# Mutating a minibinder against a cyanobacterial DUF7674 protein

The target is a DUF7674 domain-containing protein from Cyanobacteriota, possibly just one domain of it.

Target sequence: MKTITLDNLAIGLVEAVPELRSAYEAELEWWGDEQPGVHIIFGDIFNPYLISLLESDNQPERLKPVFNFLEELANHEDVQVQEVVAVTVCERLGDRAEWLAKARQYMGKTTLSFSQEMEAFWSRDAKPPQNGKMDKPTLSTSAT

Starting 63-residue minibinder: LRRKYPHVQTAVRLKKIIKLVELQKEDIKAKYQRLFKKDPESIDEIKDILTDEQFEEFMNFVN

Predicted structure:
């Protein structure tokens, strides 16, 4: 694989995950003479594939290379490349606890950090009322 | 399946996340502006998977 940039990231994805080529070409056809953004490519093409792997029984031979590629992007010098992983991928993975737990078994260090930051961000969005004292949140409804 | 429109949930969440990455916002807007032009019936399908409040927020975000 050549040096990944934001401009070639979609091609880099298909080279790293050849199974996506046919879906990627269909997406380009739908867009016609326009270009889908990289967050659309990852959101509409990559994420469904990743989720299907996470929902399948025991796919380490496919999941390991996928998460190695994501870690490469997460450590990329271009913040906009990093953001595809940190936002589009990591937000989707948080939609179900089962997906997230399994994905985290394969995440590299930087991808895991992005995932933790994304989940913490959603927790901060549910802030307590301003009129109360600054008490710590008591806790989730832990059933474990 | 709600997987047909994977970015709709992200867009609805954007009202709660003011600092989302501008490129992601632009990409999602472009997708759904094109979708609504090519397939206007998709608007009703999206409305069916959202609350009235979420739908209003999503349409404001796209436009």
């Amino acid at each position: 694989m050549k040096t990944i940039t934001l401009d070639n990231l979609a091609i880099g994805l298909v080279e790293a995950v050849p199974e996506l080529r046919s879906a990627y070409e269909a997406e380009l056809e739908w867009w016609g003479d326009e270009q889908p953004g990289v967050h659309i490519i990852f959101g509409d093409i990559f994420n469904p594939y990743l989720i299907s792997l996470l929902e399948s029984d025991n796919q380490p031979e496919r999941l390991k290379p996928v998460f190695n590629f994501l870690e490469e992007l997460a450590n990329h010098e271009d913040v906009q490349v990093q953001e595809v992983v940190a936002v589009t991928v990591c937000e989707r993975l948080g939609d179900r606890a089962e997906w997230l737990a399994k994905a985290r078994q394969y995440m590299g260090k930087t991808t895991l950090s992005f995932s933790q930051e994304m989940e913490a961000f959603w927790s901060r969005d549910a802030k307590p009322p301003q009129n109360g004292k600054m008490d710590k949140p008591t806790l989730s409804t832990s059933a474990t | 399946l709600r997987r047909k429109y994977p970015h709709v949930q992200t867009a609805v969440r954007l009202k709660k996340i003011i600092k989302l990455v501008e490129l992601q916002k632009e990409d999602i807007k472009a997708k759904y502006q094109r979708l609504f032009k090519k397939d206007p019936e998709s608007i009703d399908e999206i409305k069916d998977i959202l609350t009235d409040e979420q739908f209003e927020e999503f349409m404001n975000f796209v436009n």

The structures and binding effects here are all computed, so treat them as plausible guesses rather than measurements.

The site is mostly helical. Binder helix 1 runs past target Glu91, Asp95, Phe121 and Trp122, and a short loop lies by target Glu83. Binder helix 2 crosses the target's Gly37–Ile40 stretch and reaches its Trp30 and Trp31. Each mutant is made from, and compared with, the working design, meaning the best one so far.

## Lys38Arg

Lys38Arg, in helix 2, is expected to give a weaker binder. The lysine rests against target Trp30, whereas the mutant cannot be placed reliably on the target. Charge is conserved, so the broader guanidinium group may simply fit less well. The starting sequence remains the working design.

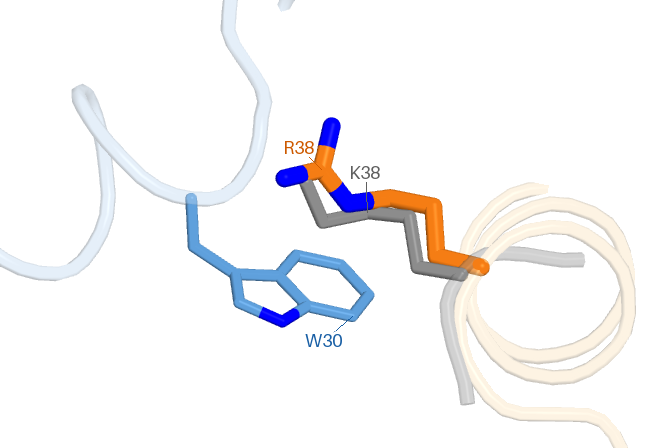
Lys38Arg beside target Trp30, with the old side chain in gray, the new one in orange and the target in blue. The close-ups each come from a single predicted structure, whose polar contacts are dashed; the text goes by what most predictions agree on, which may be fewer bonds.

## Ile17Phe/Val21Ser

The Ile17Phe/Val21Ser mutant is expected to be a stronger binder and becomes the working design. In the loop, Val21 leans on target Glu83, while serine hydrogen-bonds to it, a more natural match for a carboxylate. In helix 1, Ile17 touches target Phe121 and Trp122, but phenylalanine finds no consistent partner here.

The binder also shifts, and its Gln24 gains a hydrogen bond to the backbone of target Val87. Serine is the tempting explanation, but neither mutation is tested alone.

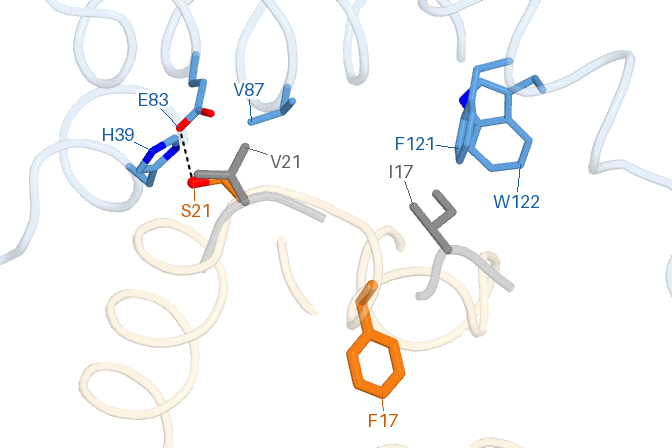
Ile17Phe/Val21Ser with target His39, Glu83, Val87, Phe121 and Trp122.

## Pro6Ala/Asp27Phe

A much weaker binder is predicted for Pro6Ala/Asp27Phe, so both mutations are dropped. Pro6, in helix 1, only grazes the target. Asp27, in helix 2, hydrogen-bonds to the backbone of target Val38 and His39, which a bulky phenyl ring cannot do. That makes position 27 the likelier culprit, though the mutant has no trustworthy bound structure to inspect.

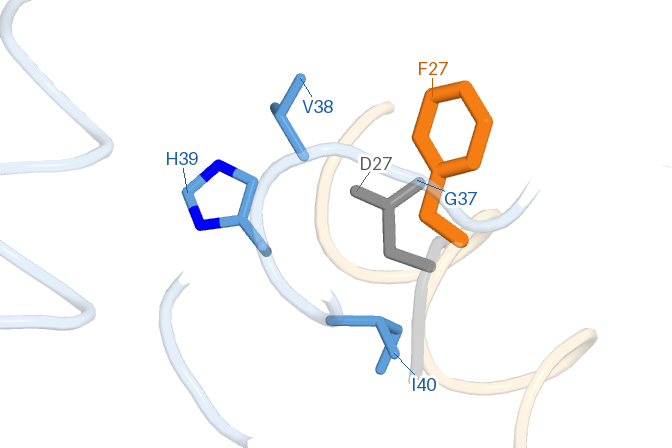
Asp27Phe overlaid on the earlier design's pose, beside target Gly37, Val38, His39 and Ile40.

## His7Met/Leu35Gln

With His7Met/Leu35Gln, the design is expected to bind more strongly, and both mutations are kept. His7, in helix 1, lies on target Ile40 and Gly43 and hydrogen-bonds to target Asp44. Methionine gives up that bond, keeps the packing and reaches target Thr88, suggesting that a flexible, nonpolar chain suits the spot.

In helix 2, Gln35 touches target Trp30 as leucine did. The binder resettles, bringing its Pro6 against target Asp44 and its Phe17 against target Asp125. The credit belongs to the pair.

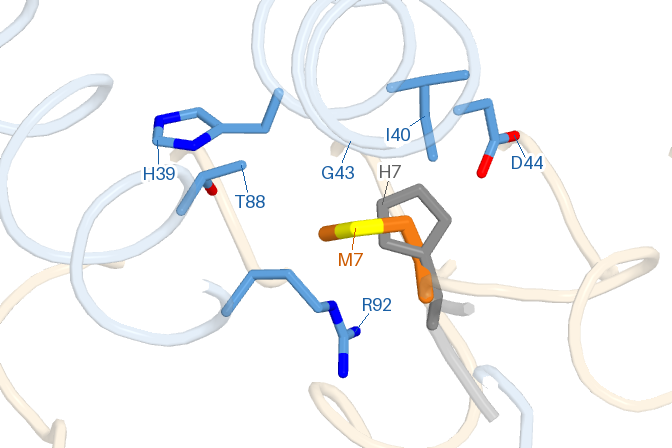
His7Met among target His39, Ile40, Gly43, Asp44, Thr88 and Arg92.

## Ala11Tyr

Ala11Tyr, in helix 1, is expected to make a stronger binder and joins the working design. Neither side chain has a lasting contact with the target. Elsewhere, binder Leu14 now meets target Val87 and Trp122, and binder Arg34 hydrogen-bonds to the backbone of target Trp30. The effect seems indirect, perhaps through how the binder's helices sit together.

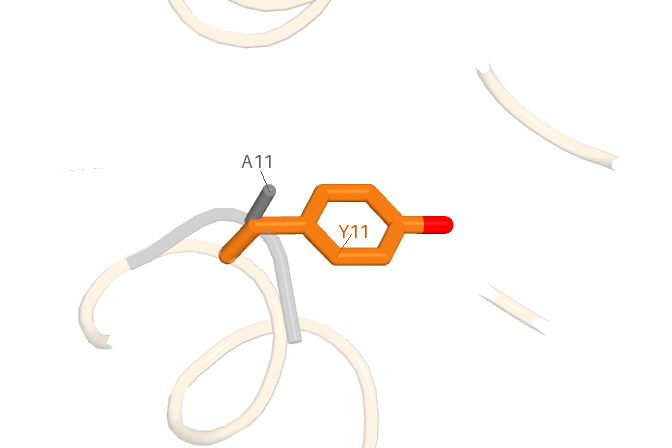
Ala11Tyr, with no target residue near enough to draw.

## Met7Arg/Leu23Gly

The prediction for Met7Arg/Leu23Gly is a far weaker binder, and the pair is discarded. Arginine loses methionine's hold on target Ile40, Gly43 and Thr88. In helix 2, Leu23 covers target Leu6 and His39, while glycine only brushes the histidine.

The binder moves, and its Leu14 leaves target Val87. Either mutation could be responsible, since one puts charge at a packing position and the other removes a side chain and may loosen the helix.

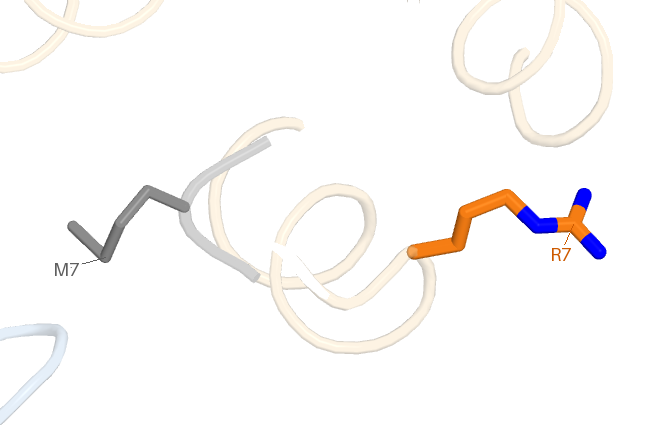
Met7Arg, with the old binder overlaid on the new pose and no target residue close enough to show.

## Asp27Ser

Asp27Ser is expected to be a much weaker binder, so aspartate stays. Serine still sits against target Gly37 and His39, but the hydrogen bonds to the backbone of target Val38 and His39 disappear. Binder Leu14 and Gln24 also lose contact with target Val87. Carboxylates are good partners for backbone NH groups, and this one probably anchors helix 2 in a way a short hydroxyl side chain cannot.

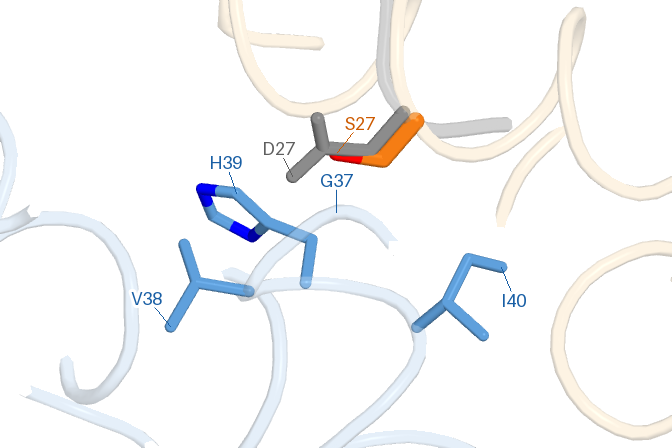
Asp27Ser next to target Gly37, Val38, His39 and Ile40.

## Ile28Tyr

Making Ile28Tyr in helix 2 is predicted to weaken binding greatly, and the mutant is set aside. Isoleucine hardly reaches target Ile40. Tyrosine presses on target His39 and Ile40 and hydrogen-bonds to target Asp44, which looks attractive locally.

However, the binder shifts: its Met7 loses target Gly43 and Thr88, and its Leu14 loses target Val87. The ring apparently wins its contacts at the expense of helix 1.

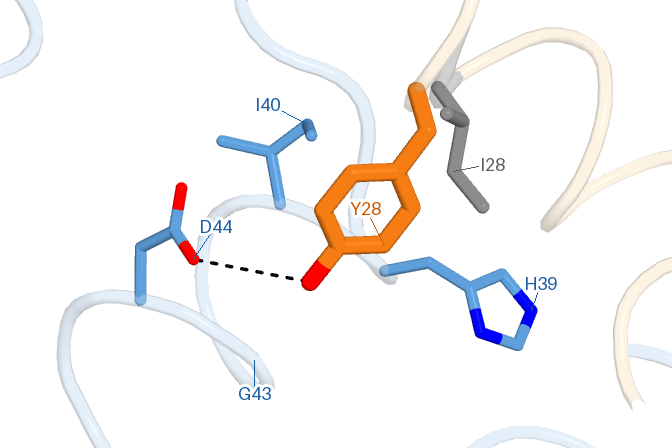
Ile28Tyr with target His39, Ile40, Gly43 and Asp44.

## Lys31Val

For Lys31Val, also in helix 2, the expectation is a far weaker binder, so lysine is retained. Its long chain lies against target Trp30, Trp31 and Ile40, while its amine forms salt bridges with target Glu27 and Asp44. The mutant has no dependable docking arrangement, presumably because valine offers neither the reach nor the charge.

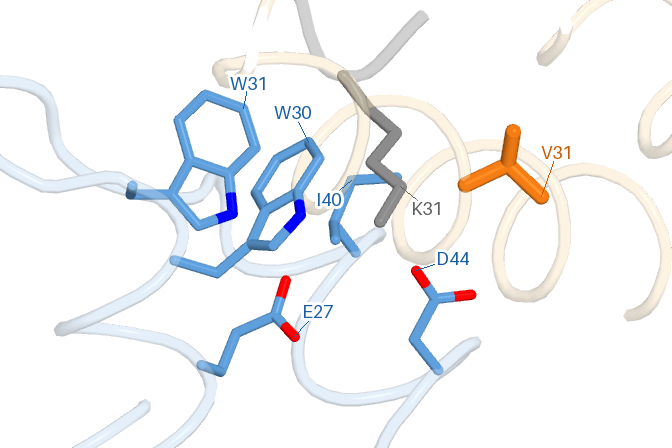
Lys31Val superimposed on the earlier design's pose, with target Glu27, Trp30, Trp31, Ile40 and Asp44.

## Lys19Leu

The loop mutant Lys19Leu is expected to be a stronger binder and takes over as the working design. Lysine forms a salt bridge with target Glu117 and touches target Phe121. Leucine gives up the bridge but nestles against target Met118 as well as Phe121. Covering this hydrophobic patch is probably worth more than the ion pair.

Nearby, target Arg92 loses its hydrogen bonds to binder Pro6 and Thr10, but is also no longer close to the like charge of binder Arg13.

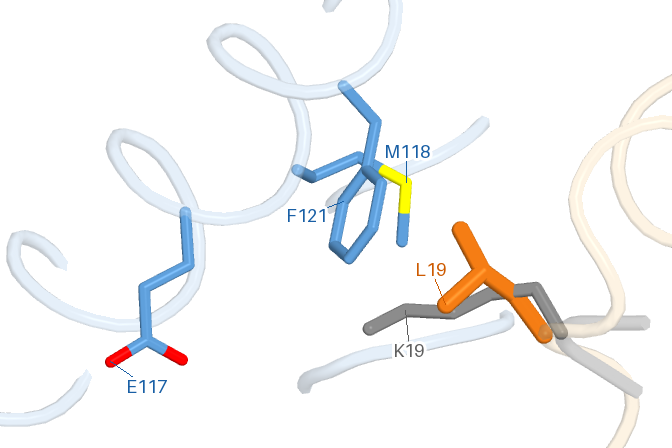
Lys19Leu beside target Glu117, Met118 and Phe121.

## Ser21Tyr

Ser21Tyr, in the same loop, is expected to bind much more weakly and is not carried forward. In the working design, serine tucks against target Glu83. With tyrosine, the binder's position becomes uncertain. The site has accommodated valine and serine, so a large ring may just lack room.

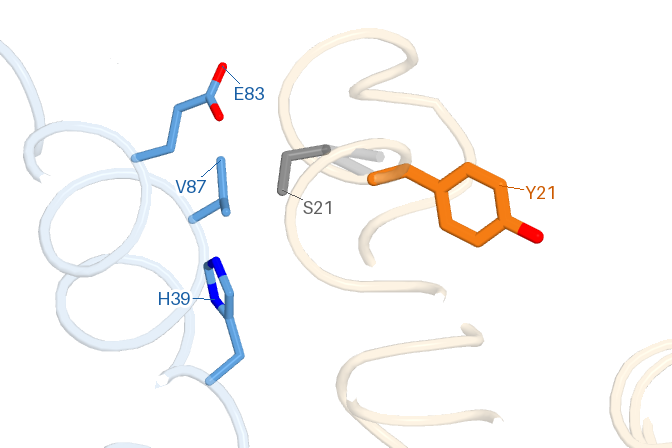
Ser21Tyr laid over the earlier design's pose, near target His39, Glu83 and Val87.

## Ile28Val

A weaker binder is expected from Ile28Val, leaving isoleucine in place. Both side chains only skim target Ile40, and binder Arg34 even gains a salt bridge with target Asp33. The contacts do not explain this result. Valine's lower helix propensity or poorer packing within the binder might.

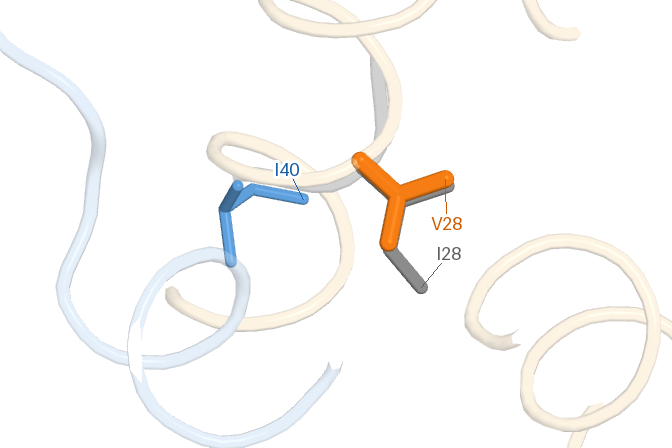
Ile28Val next to target Ile40.

## Val12Glu/Arg13Lys

The helix 1 pair Val12Glu/Arg13Lys is predicted to give a far weaker binder and is dropped. Position 12 has no persistent target contact with either side chain. Arg13 forms salt bridges with target Glu91 and Asp95 and lies against target Trp122. Lysine keeps Glu91 and Trp122 but loses Asp95, and binder Met7 comes off target Ile40 and Thr88.

Arginine's wide head may be needed to span the acids, although an effect of the new glutamate cannot be excluded.

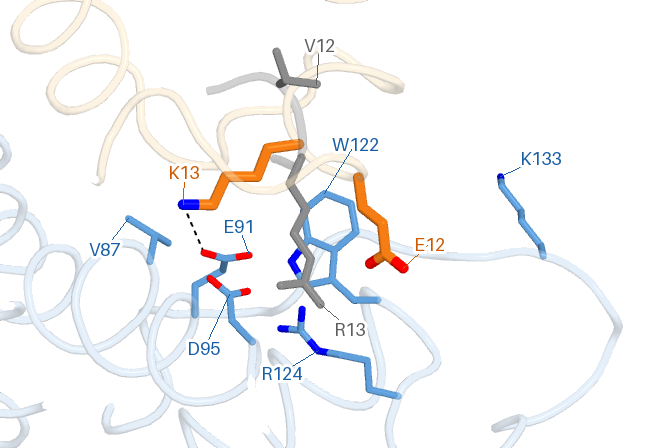
Val12Glu/Arg13Lys with target residues including Glu91, Asp95 and Trp122.

## Leu14Ile/Ala30Gly

Leu14Ile/Ala30Gly is expected to be a much weaker binder, so the working design stands. In helix 1, Leu14 fits against target Val87, Glu91 and Met118, contacts that β-branched isoleucine does not maintain. In helix 2, Ala30 rests on target Trp31, which glycine scarcely reaches.

The binder shifts, and its Leu19 leaves target Met118 and Phe121. Altered side-chain shape and a floppier helix could both contribute.

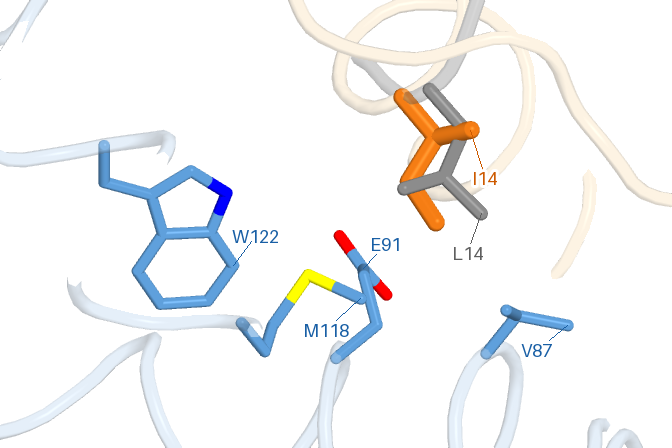
Leu14Ile among target Val87, Glu91, Met118 and Trp122.

## Leu19Val

With Leu19Val, predicted binding is weaker, and leucine is kept. Leucine reaches from the loop to target Met118 and Phe121, whereas valine makes no sustained contact. Being hydrophobic seems insufficient here, since the side chain must also span the gap, as even lysine did.

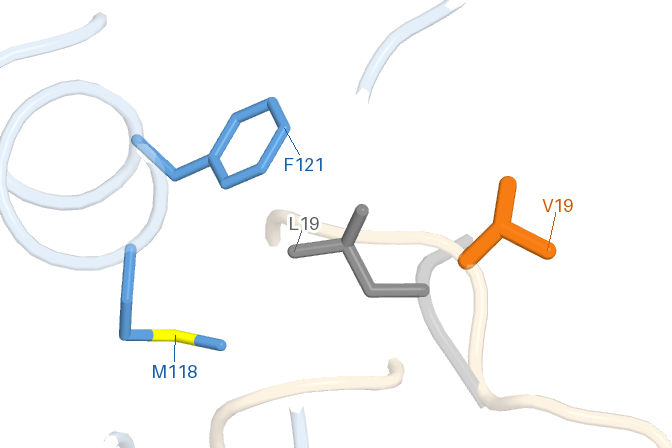
Leu19Val with target Met118 and Phe121.

## Asp27Asn/Lys31His

The Asp27Asn/Lys31His mutant is expected to bind far more weakly and is discarded. Asparagine preserves the hydrogen bonds to the backbone of target Val38 and His39. Histidine still touches target Trp31 and Ile40, but loses target Trp30 and the salt bridges to target Glu27 and Asp44.

As the binder moves, its Arg34 and Gln35 also let go of target Trp30. This points toward position 31, in line with Lys31Val, though the lost charge at position 27 may matter too.

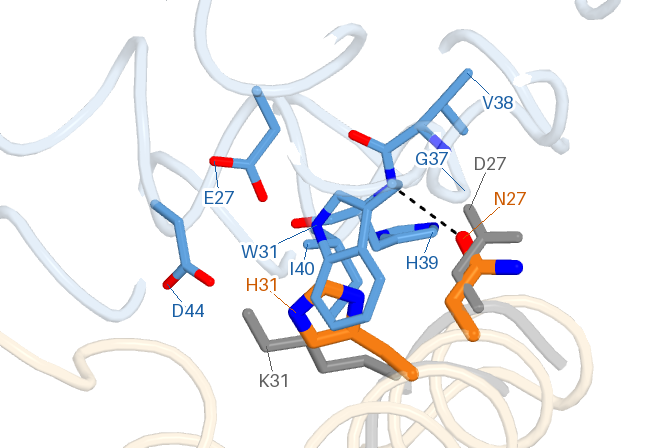
Asp27Asn/Lys31His with target residues including Glu27, Trp31, Val38, His39 and Asp44.

## The final design

The best design carries Ile17Phe/Val21Ser, His7Met/Leu35Gln, Ala11Tyr and Lys19Leu. It is expected to be a much stronger binder than the start, and its interface is predicted with confidence.

Final sequence: LRRKYPMVQTYVRLKKFILLSELQKEDIKAKYQRQFKKDPESIDEIKDILTDEQFEEFMNFVN

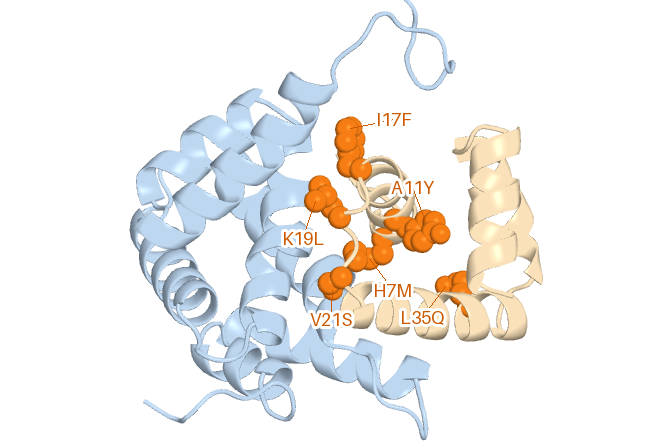
The final complex, with the target in pale blue, the binder in pale orange and side chains that differ from the start as orange spheres.

## What this target wants

On binder helix 2, the predictions favor Asp27 against the target backbone at Val38 and His39, and a long, positive Lys31 passing target Trp30 and Trp31 to reach target Glu27 and Asp44. Single mutations support both choices.

On helix 1, they favor flexible, nonpolar Met7, Arg13 between target Glu91 and Asp95, and Leu14 by target Val87. The evidence for these, as for binder Leu23 and Ala30, comes from paired mutations. Binder Tyr11 appears to help indirectly. In the loop, position 19 does best with a hydrophobe long enough to reach target Met118 and Phe121, and position 21 with something small.

The predictions argue against shortening the anchoring side chains, putting large rings at binder positions 21 or 28, and assuming that conservative swaps such as Lys38Arg or Ile28Val are harmless.